# A Two-Helix Minibinder on a Tail Terminator Protein: A Case Study in Recognition

The target is a tail terminator protein from an unclassified member of the Caudoviricetes.

Target sequence: MGMYTEFFFRAELKEDAPTEIVNFLNQWFNGEHVQLQIPDHEFFTKDRWEALLAGGSAYFPGVPRSSFQKEYRTWEIGIHSNLKNYGQEIDYFLDWIEPYVRGYKGKFLGYSLYEESEQPHLYWKRT

Starting binder sequence: MLSRRELKREVRRASRRFLRAVDRVDEEGYERGGASEASEADRRELQSLLIEVSRAKRAYRRARR

Predicted starting complex, target first:
Amino acid sequence: MGMYTEFFFRAELKEDAPTEIVNFLNQWFNGEHVQLQIPDHEFFTKDRWEALLAGGSAYFPGVPRSSFQKEYRTWEIGIHSNLKNYGQEIDYFLDWIEPYVRGYKGKFLGYSLYEESEQPHLYWKRT
Amino acid sequence: MLSRRELKREVRRASRRFLRAVDRVDEEGYERGGASEASEADRRELQSLLIEVSRAKRAYRRARR
Repeated sequence: MGMYTEFFFRAELKEDAPTEIVNFLNQWFNGEHVQLQIPDHEFFTKDRWEALLAGGSAYFPGVPRSSFQKEYRTWEIGIHSNLKNYGQEIDYFLDWIEPYVRGYKGKFLGYSLYEESEQPHLYWKRT
Repeated sequence: MLSRRELKREVRRASRRFLRAVDRVDEEGYERGGASEASEADRRELQSLLIEVSRAKRAYRRARR
């Protein structure tokens, strides 16, 4: 069956998130054709970093798979993917994105659920 | 023994319950200023609900169709 990990993530970006981060997320999530500079972070050195957004969940009908869109004045990230997390891509993504995430220390950010485990991993904002 | 359709429905119901709890915990956390101070019960609730989702998904996968 599978060695896949379900990844769920919801966050709003801080209002002062750098424009280059917003532009890169827009290009990555929404498939824009112009390639921007890939951010200088260890997450982007992982061979499978793009797979973080791979697939969707048939278990959440009507829930968007992955999205990056502006709601009024706030950019919102939604991820619901199913990936092979062998390079710790989820942890590296969270290390990269967290400085730009709006909220307080301890805000719930998401979860991962490995197919061969009954124990989910929950992610909380560290700062 | 539940049918494949019924098992899929159980996954959806468990998932919706989990997502509602996420929304509530998030809203309450903003009111308190930090999940670490008020969130132990919330953390346990979210983990329990997510375990239920996991169990429902595993049952659905075992039914194969």

Every structure described here is computed, and so is every gain, loss or neutral result; none has been measured.

## 1. Tyr30Trp

The starting design is the first incumbent. Its Tyr30, on helix 1, only grazes the target's Tyr104 and Lys107. This swap exchanges one aromatic side chain for a larger one.

The candidate outperforms the incumbent in silico, so Trp30 is carried forward. Trp30 now packs against the target's Arg102, Gly103, Tyr104 and Lys107. The likely reason is its larger aromatic surface, which covers more of this loop than Tyr30 did.

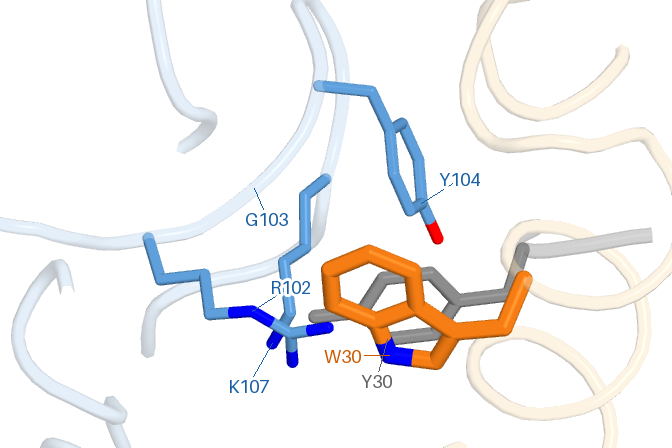
Close-up of Tyr30Trp, with the old side chain in gray, the new one in orange and the target's Arg102, Gly103, Tyr104 and Lys107 in blue. Dashes in these pictures mark polar contacts in a single prediction; the text counts only contacts that most of the models share.

## 2. Val22Ala

Val22, on helix 1, packs against the target's Phe108. The swap to alanine keeps the side chain nonpolar but trims it.

The modelled interaction is essentially unchanged, and the incumbent stays with Val22. Ala22 still meets Phe108. Elsewhere, the binder's Gln47 gains a hydrogen bond to the target's Gln119, while Arg61 loses its salt bridge with Glu116. Perhaps the small nonpolar side chain is enough beside Phe108.

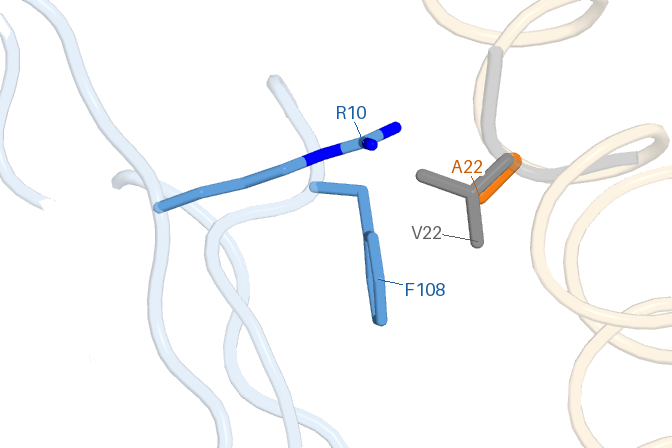
Close-up of Val22Ala, with the target's Arg10 and Phe108.

## 3. Phe18Ala + Asp26Asn + Gly34Ala + Lys57Arg

Phe18, on helix 1, packs against the target's Phe108 and Tyr111. Asp26, on the same helix, forms a salt bridge with Lys107. Gly34, in the loop between helices, just reaches Tyr104. Lys57, on helix 2, pairs with Glu6 and lies against Phe60.

The four-swap candidate is predicted to bind far worse and is set aside. Ala18 has no steady target contact, and neither does Ala34. Asn26 still packs on Lys107 but has no charge to pair with it. Arg57 keeps the salt bridge to Glu6. Losing the large aromatic side chain at 18 is a plausible contributor, though the swaps are not separated.

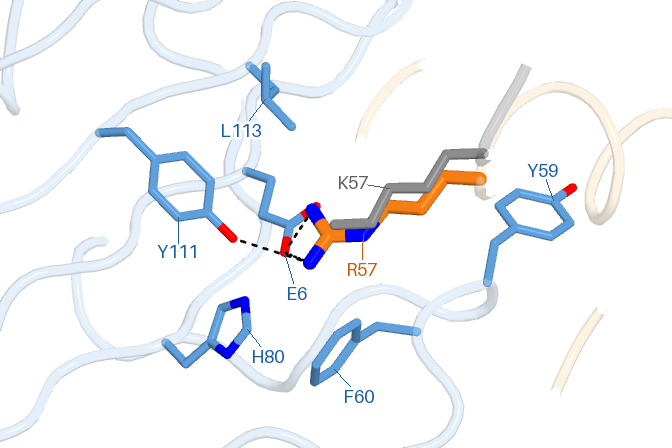
Close-up of Lys57Arg, with the target's Glu6, Tyr59, Phe60, His80, Tyr111 and Leu113.

## 4. Phe18Tyr + Trp30Tyr + Arg43Ile + Arg61Asn

Phe18 packs against the target's Phe108 and Tyr111, and Trp30 covers the loop from Arg102 to Lys107. On helix 2, Arg43 lies on Trp124, while Arg61 contacts Tyr59 and pairs with Glu115 and Glu116.

This combination is computed to be strongly unfavorable, and the incumbent stands. The model settles on no dependable placement for the candidate, so its new contacts cannot be read. One likely cost is at 61, where neutral asparagine cannot form arginine's salt bridges; the other swaps may matter as much.

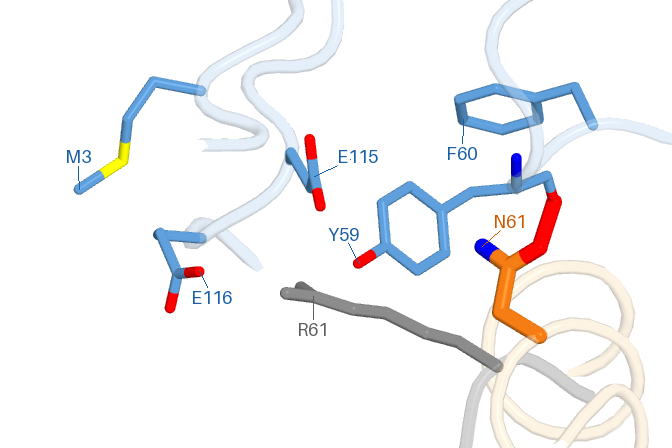
Close-up of Arg61Asn, with the target's Met3, Tyr59, Phe60, Glu115 and Glu116.

## 5. Lys8Tyr + Arg12Lys + Ala38Asn + Arg58Pro

Near the start of helix 1, Lys8 packs on the target's Pro61 and Arg12 brushes it. Ala38, in the loop, lightly meets Gly106 and Trp124. Arg58, on helix 2, reaches the backbone of Ser117 and packs on Glu118.

The candidate underperforms the incumbent in silico and is dropped. Asn38 gains a hydrogen bond to the backbone of Gly106, but residues 8, 12 and 58 all lose steady contact, and Arg61 loses its salt bridges. Proline within a helix tends to disturb it, which may explain part of the loss.

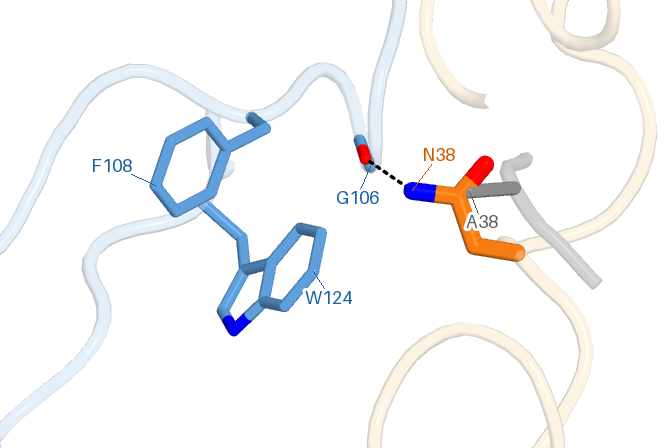
Close-up of Ala38Asn, with the target's Gly106, Phe108 and Trp124.

## 6. Asp26Thr + Ser54Ala

Asp26, on helix 1, holds a salt bridge with the target's Lys107. Ser54, on helix 2, packs against Leu113. The first swap removes a charge; the second removes a hydroxyl group.

The pair is predicted to improve binding, and both swaps join the incumbent. The salt bridge is gone, but the backbone of Thr26 now hydrogen-bonds to Tyr104. Ala54 touches both Leu113 and Glu118, and neighboring Arg55 gains a salt bridge with Glu118. Alanine's nonpolar surface plausibly suits Leu113, but the two swaps' shares remain unknown.

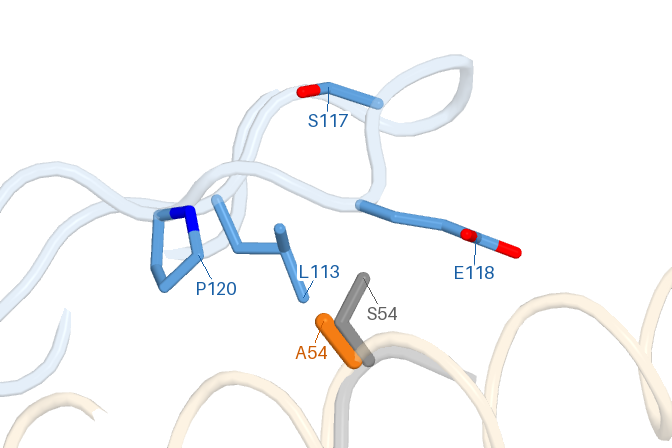
Close-up of Ser54Ala, with the target's Leu113, Ser117, Glu118 and Pro120.

## 7. Thr26Asp + Trp30Tyr + Ser36Pro + Leu50Ala

Two of these swaps restore starting residues, at 26 and 30. Thr26 offers its backbone to the target's Tyr104, and Trp30 packs along Arg102 to Lys107. Ser36, in the loop, has no steady contact. Leu50, on helix 2, packs on Tyr111, Pro120 and Leu122.

The modelled interaction becomes much weaker, so all four swaps are discarded. Asp26 regains its salt bridge with Lys107, yet Tyr30 makes only faint contacts, as does Pro36. Ala50 hardly reaches Pro120 and Leu122. Lost nonpolar surface at 30 and 50 is a reasonable explanation, not an isolated one.

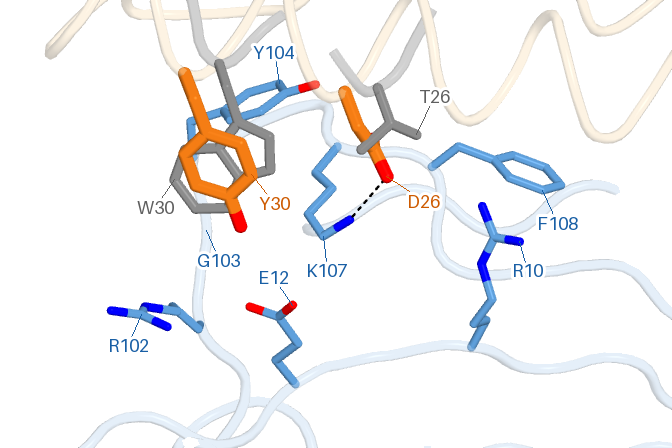
Close-up of Trp30Tyr and Thr26Asp, with the target's Arg10, Glu12, Arg102, Gly103, Tyr104, Lys107 and Phe108.

## 8. Asp23Ser + Leu46Ile + Leu50Asp + Arg58Phe

Asp23, on helix 1, pairs with the target's Arg10. On helix 2, Leu46 packs on Phe108 and Trp124, Leu50 on Tyr111, Pro120 and Leu122, and Arg58 forms a salt bridge with Glu118.

The candidate is predicted to bind far worse, and the incumbent is kept. No reliable placement emerges, leaving its contacts undefined. Asp50 would bring a negative charge to a largely nonpolar patch, a probable penalty, although any of the other swaps could share the blame.

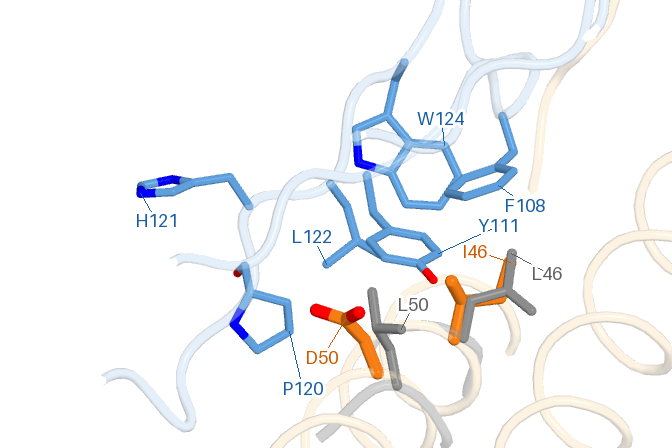
Close-up of Leu50Asp and Leu46Ile, laid onto the earlier design's pose, with the target's Phe108, Tyr111, Pro120, His121, Leu122 and Trp124.

## 9. Phe18Glu + Leu46Phe

Both positions face the target's Phe108: Phe18 from helix 1, where it also meets Tyr111, and Leu46 from helix 2, where it also meets Trp124. One swap introduces a charge, the other an aromatic ring.

Together they impair predicted binding severely, and neither is retained. The model gives no trustworthy arrangement of the candidate on the target. A charged glutamate in place of Phe18 probably suits these aromatic neighbors poorly; the effect of Phe46 cannot be told apart.

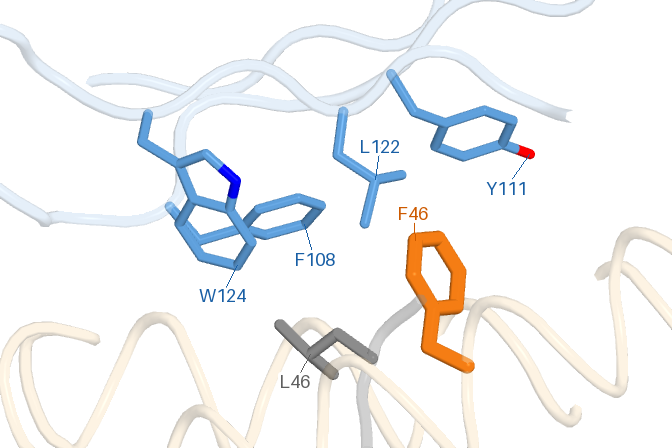
Close-up of Leu46Phe, with the target's Phe108, Tyr111, Leu122 and Trp124.

## 10. Phe18Tyr + Leu19Met + Val25Ile + Arg58Pro

Along helix 1, Phe18 packs on the target's Phe108 and Tyr111, Leu19 on Phe8, and Val25 grazes Tyr104. Arg58, on helix 2, pairs with Glu118.

This candidate, too, falls far below the incumbent in the predictions, and its swaps go no further. Its position on the target is too uncertain to compare contacts. Losing arginine's charge beside Glu118, with proline placed in a helix, may contribute, but four simultaneous swaps hide the cause.

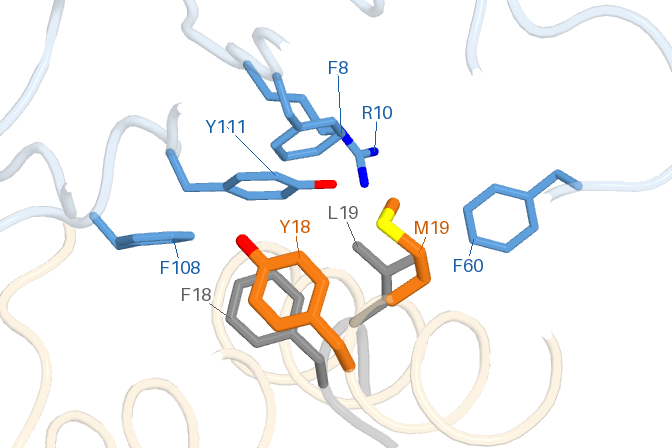
Close-up of Phe18Tyr and Leu19Met, with the target's Phe8, Arg10, Phe60, Phe108 and Tyr111.

## 11. Phe18Leu + Arg43Glu

Phe18 packs on the target's Phe108 and Tyr111, while Arg43, on helix 2, lies against Trp124. The swaps shorten a nonpolar side chain and reverse a charge.

The candidate is computed to be much less favorable, and the incumbent remains. Leu18 keeps Tyr111 but loses Phe108. Glu43 still packs on Trp124. Trp30 loses Gly103 and Tyr104, and the backbone bond from Thr26 disappears. Leucine's lack of an aromatic ring may weaken the hold on Phe108, though the charge reversal is not excluded.

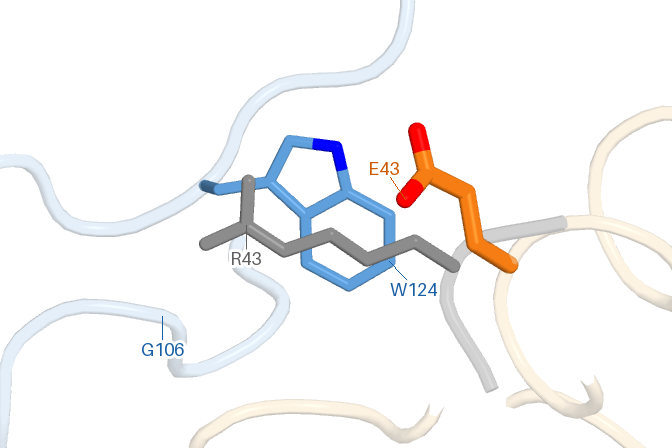
Close-up of Arg43Glu, with the target's Gly106 and Trp124.

## 12. Leu19Phe

Leu19, on helix 1, packs against the target's Phe8. Phenylalanine is also nonpolar, but bulkier and aromatic.

The prediction barely distinguishes the two, so Leu19 stays in the incumbent. Phe19 packs on Phe8 just as leucine did. Either nonpolar side chain appears to suit this aromatic neighbor.

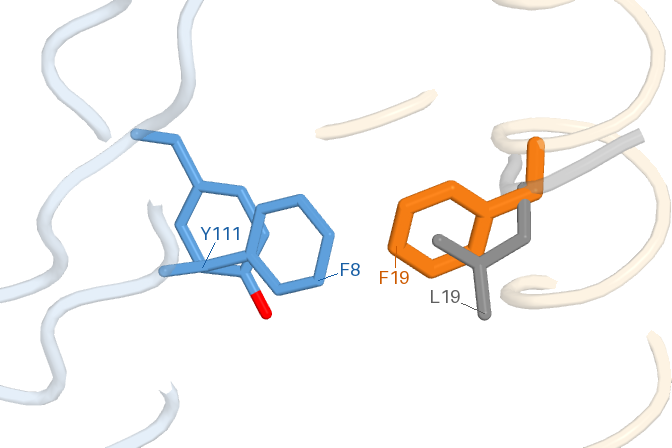
Close-up of Leu19Phe, with the target's Phe8 and Tyr111.

## 13. Leu19Gln + Val25Met + Leu46Phe + Arg61Phe

Leu19 packs on the target's Phe8, Val25 brushes Tyr104, and Leu46 sits against Phe108 and Trp124. Arg61, on helix 2, touches Tyr59 and both pairs with Glu115 and hydrogen-bonds to its backbone.

The modelled interaction weakens greatly, and none of the swaps survives. Gln19 scarcely meets Phe8, and Met25 does no more than Val25. Phe46 retains both aromatic contacts. Phe61 keeps Tyr59 but loses Glu115, as expected of an uncharged side chain. That loss and the polar Gln19 are both candidate causes.

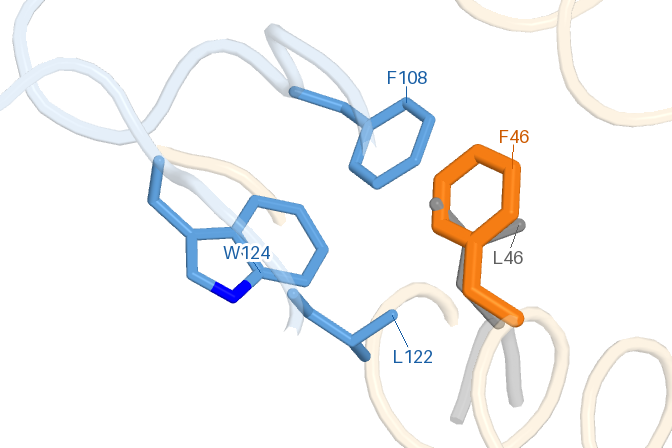
Close-up of Leu46Phe, with the target's Phe108, Leu122 and Trp124.

## 14. Leu19Val + Trp30Lys + Arg43Phe + Gln47Trp

On helix 1, Leu19 packs on the target's Phe8 and Trp30 covers Arg102, Gly103, Tyr104 and Lys107. On helix 2, Arg43 lies on Trp124 and Gln47 on Leu122.

The candidate underperforms the incumbent by a wide margin in silico and is rejected. With no dependable pose, its contacts stay unknown. Lys30 would add positive charge near Arg102 and Lys107, so repulsion is a plausible part of the loss, alongside three untested changes.

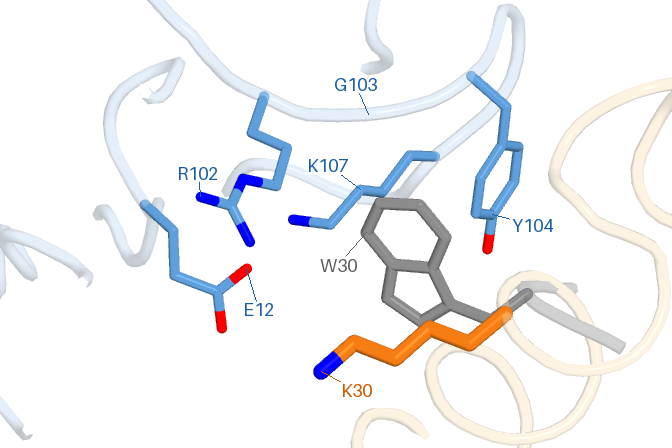
Close-up of Trp30Lys, laid onto the earlier design's pose, with the target's Glu12, Arg102, Gly103, Tyr104 and Lys107.

## 15. Phe18Met

Here Phe18 changes alone. It packs on the target's Phe108 and Tyr111; methionine is nonpolar and flexible but has no ring.

Predicted binding is far worse, and Phe18 is retained. Met18 only skims Tyr111 and no longer packs on Phe108. Because nothing else changes, the loss belongs to this swap, and the missing aromatic ring is its likely source.

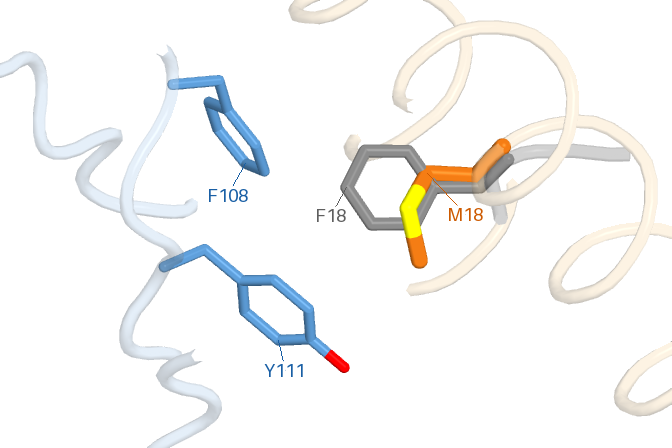
Close-up of Phe18Met, with the target's Phe108 and Tyr111.

## 16. Ser36Asp

Ser36, in the loop between helices, has no steady contact with the target. The swap adds a negative charge there.

The outcome is neutral in the predictions, and the incumbent is unchanged. Asp36 also stays clear of the target, which fits the lack of effect. Arg64 regains packing on the target's Ala58, with no evident benefit.

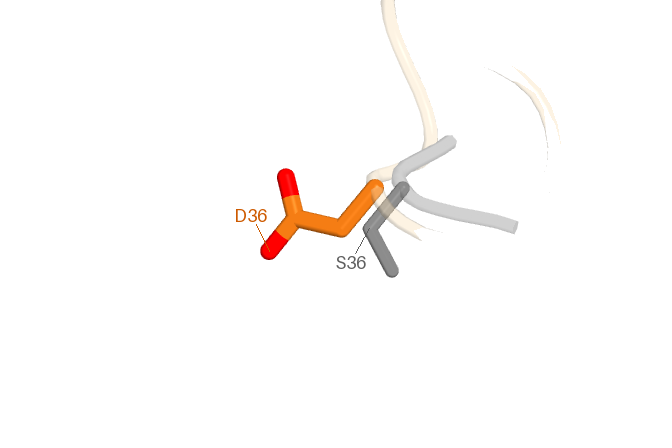
Close-up of Ser36Asp, with no target residue close enough to be drawn.

## 17. Leu50Gln + Arg58Asp

Both residues are on helix 2. Leu50 packs on the target's Tyr111, Pro120 and Leu122; Arg58 packs on Glu118 and forms a salt bridge with it.

The two swaps are computed to be highly unfavorable together, and the incumbent keeps its residues. The candidate's placement is unreliable, so no new contacts can be assigned. Asp58 would set negative charge near Glu118, and the polar Gln50 would replace a nonpolar side chain; either may be costly.

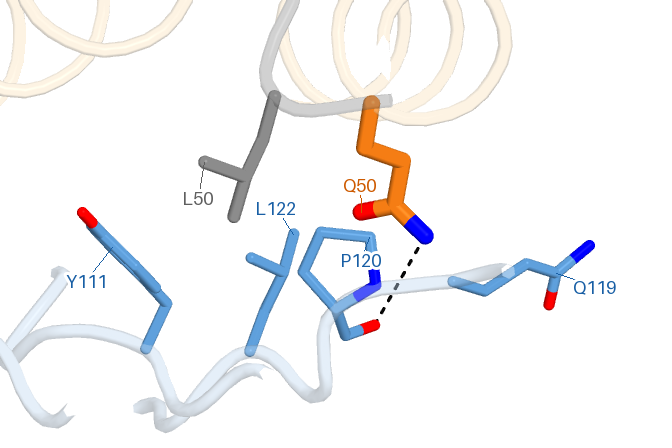
Close-up of Leu50Gln, with the target's Tyr111, Gln119, Pro120 and Leu122.

## 18. Lys8Leu + Arg43Gln + Leu50Met + Arg58Leu

Lys8, on helix 1, barely reaches the target's Pro61. On helix 2, Arg43 packs on Trp124, Leu50 on Tyr111, Pro120 and Leu122, and Arg58 pairs with Glu118. Three charged side chains become neutral, and one nonpolar side chain replaces another.

The candidate is predicted to bind better, and all four swaps enter the incumbent. Leu8 now packs on Tyr59, as does Lys57. Gln43 and Met50 preserve their predecessors' contacts, while Leu58 packs on Glu116 and Glu118 without the salt bridge. Added nonpolar contact at Tyr59 may help, but no single swap can claim the gain.

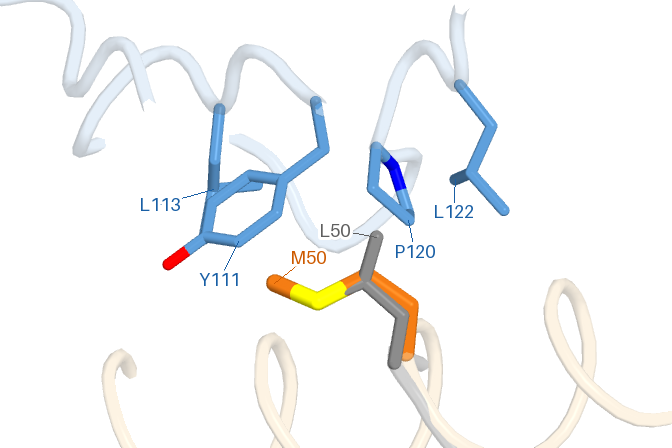
Close-up of Leu50Met, with the target's Tyr111, Leu113, Pro120 and Leu122.

## 19. Val22Tyr + Thr26Val + Glu37Gly + Met50Trp

Val22 packs on the target's Phe108, and the backbone of Thr26 bonds to Tyr104. Glu37, in the loop, makes no steady contact. Met50 packs on Tyr111, Pro120 and Leu122.

Binding is predicted to be far worse, and the incumbent is left intact. The model offers no credible pose. Tyr22 and Trp50 are both much larger than the residues they replace, so crowding is a possible cause, but not a demonstrated one.

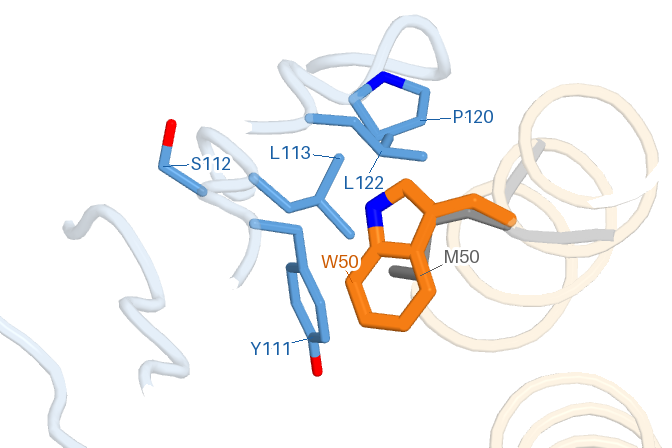
Close-up of Met50Trp, laid onto the earlier design's pose, with the target's Tyr111, Ser112, Leu113, Pro120 and Leu122.

## The best design

The overall best is the candidate from section 18. It differs from the start by Lys8Leu, Asp26Thr, Tyr30Trp, Arg43Gln, Leu50Met, Ser54Ala and Arg58Leu, and is predicted to bind far better than the starting design.

Final binder sequence: MLSRRELLREVRRASRRFLRAVDRVTEEGWERGGASEASEADQRELQSLMIEVARAKLAYRRARR

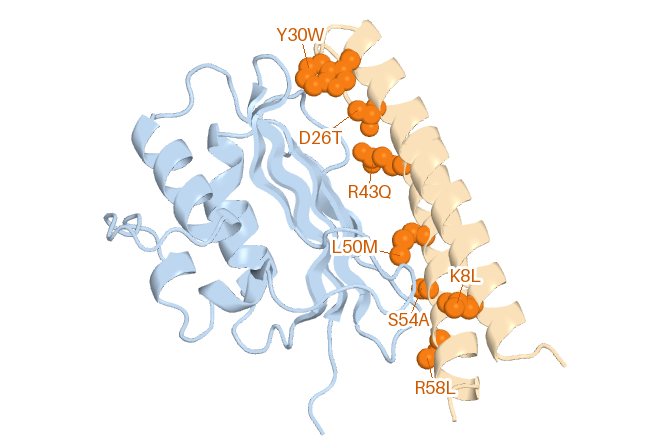
The whole final complex, with the target in pale blue, the binder in pale orange and the side chains that differ from the start as orange spheres.

## What this target wants from a binder

The predictions favor a nonpolar, partly aromatic core flanked by well-placed charge. Position 18 is the most clearly defined: phenylalanine fits against the target's Phe108 and Tyr111. Methionine alone is far worse, and alanine, leucine, tyrosine and glutamate all appear in failed combinations.

Position 30 favors tryptophan over tyrosine against the Arg102 to Lys107 stretch. Position 19 accepts leucine or phenylalanine beside Phe8, and position 22 tolerates valine or alanine beside Phe108. Position 50 seems to want a mid-sized nonpolar side chain, leucine or methionine, facing Tyr111, Pro120 and Leu122; alanine, aspartate, glutamine and tryptophan occur only in losing groups. Leucine at 46 is the safe choice, since isoleucine and phenylalanine were never tested alone.

At the edge, Lys57 and Arg55 pair with the target's Glu6 and Glu118, and Arg61 with Glu115 and Glu116. Keeping these positive charges is sensible, though their separate value is unproven. A salt bridge is not always essential: Asp26 and Arg58 gave theirs up in groups that improved.

What to avoid, with due doubt where swaps came together, is polar or charged side chains in the core, proline in helix 2, and lost aromatic surface at 18 or 30. Loop position 36 offers little leverage, as aspartate there changes nothing.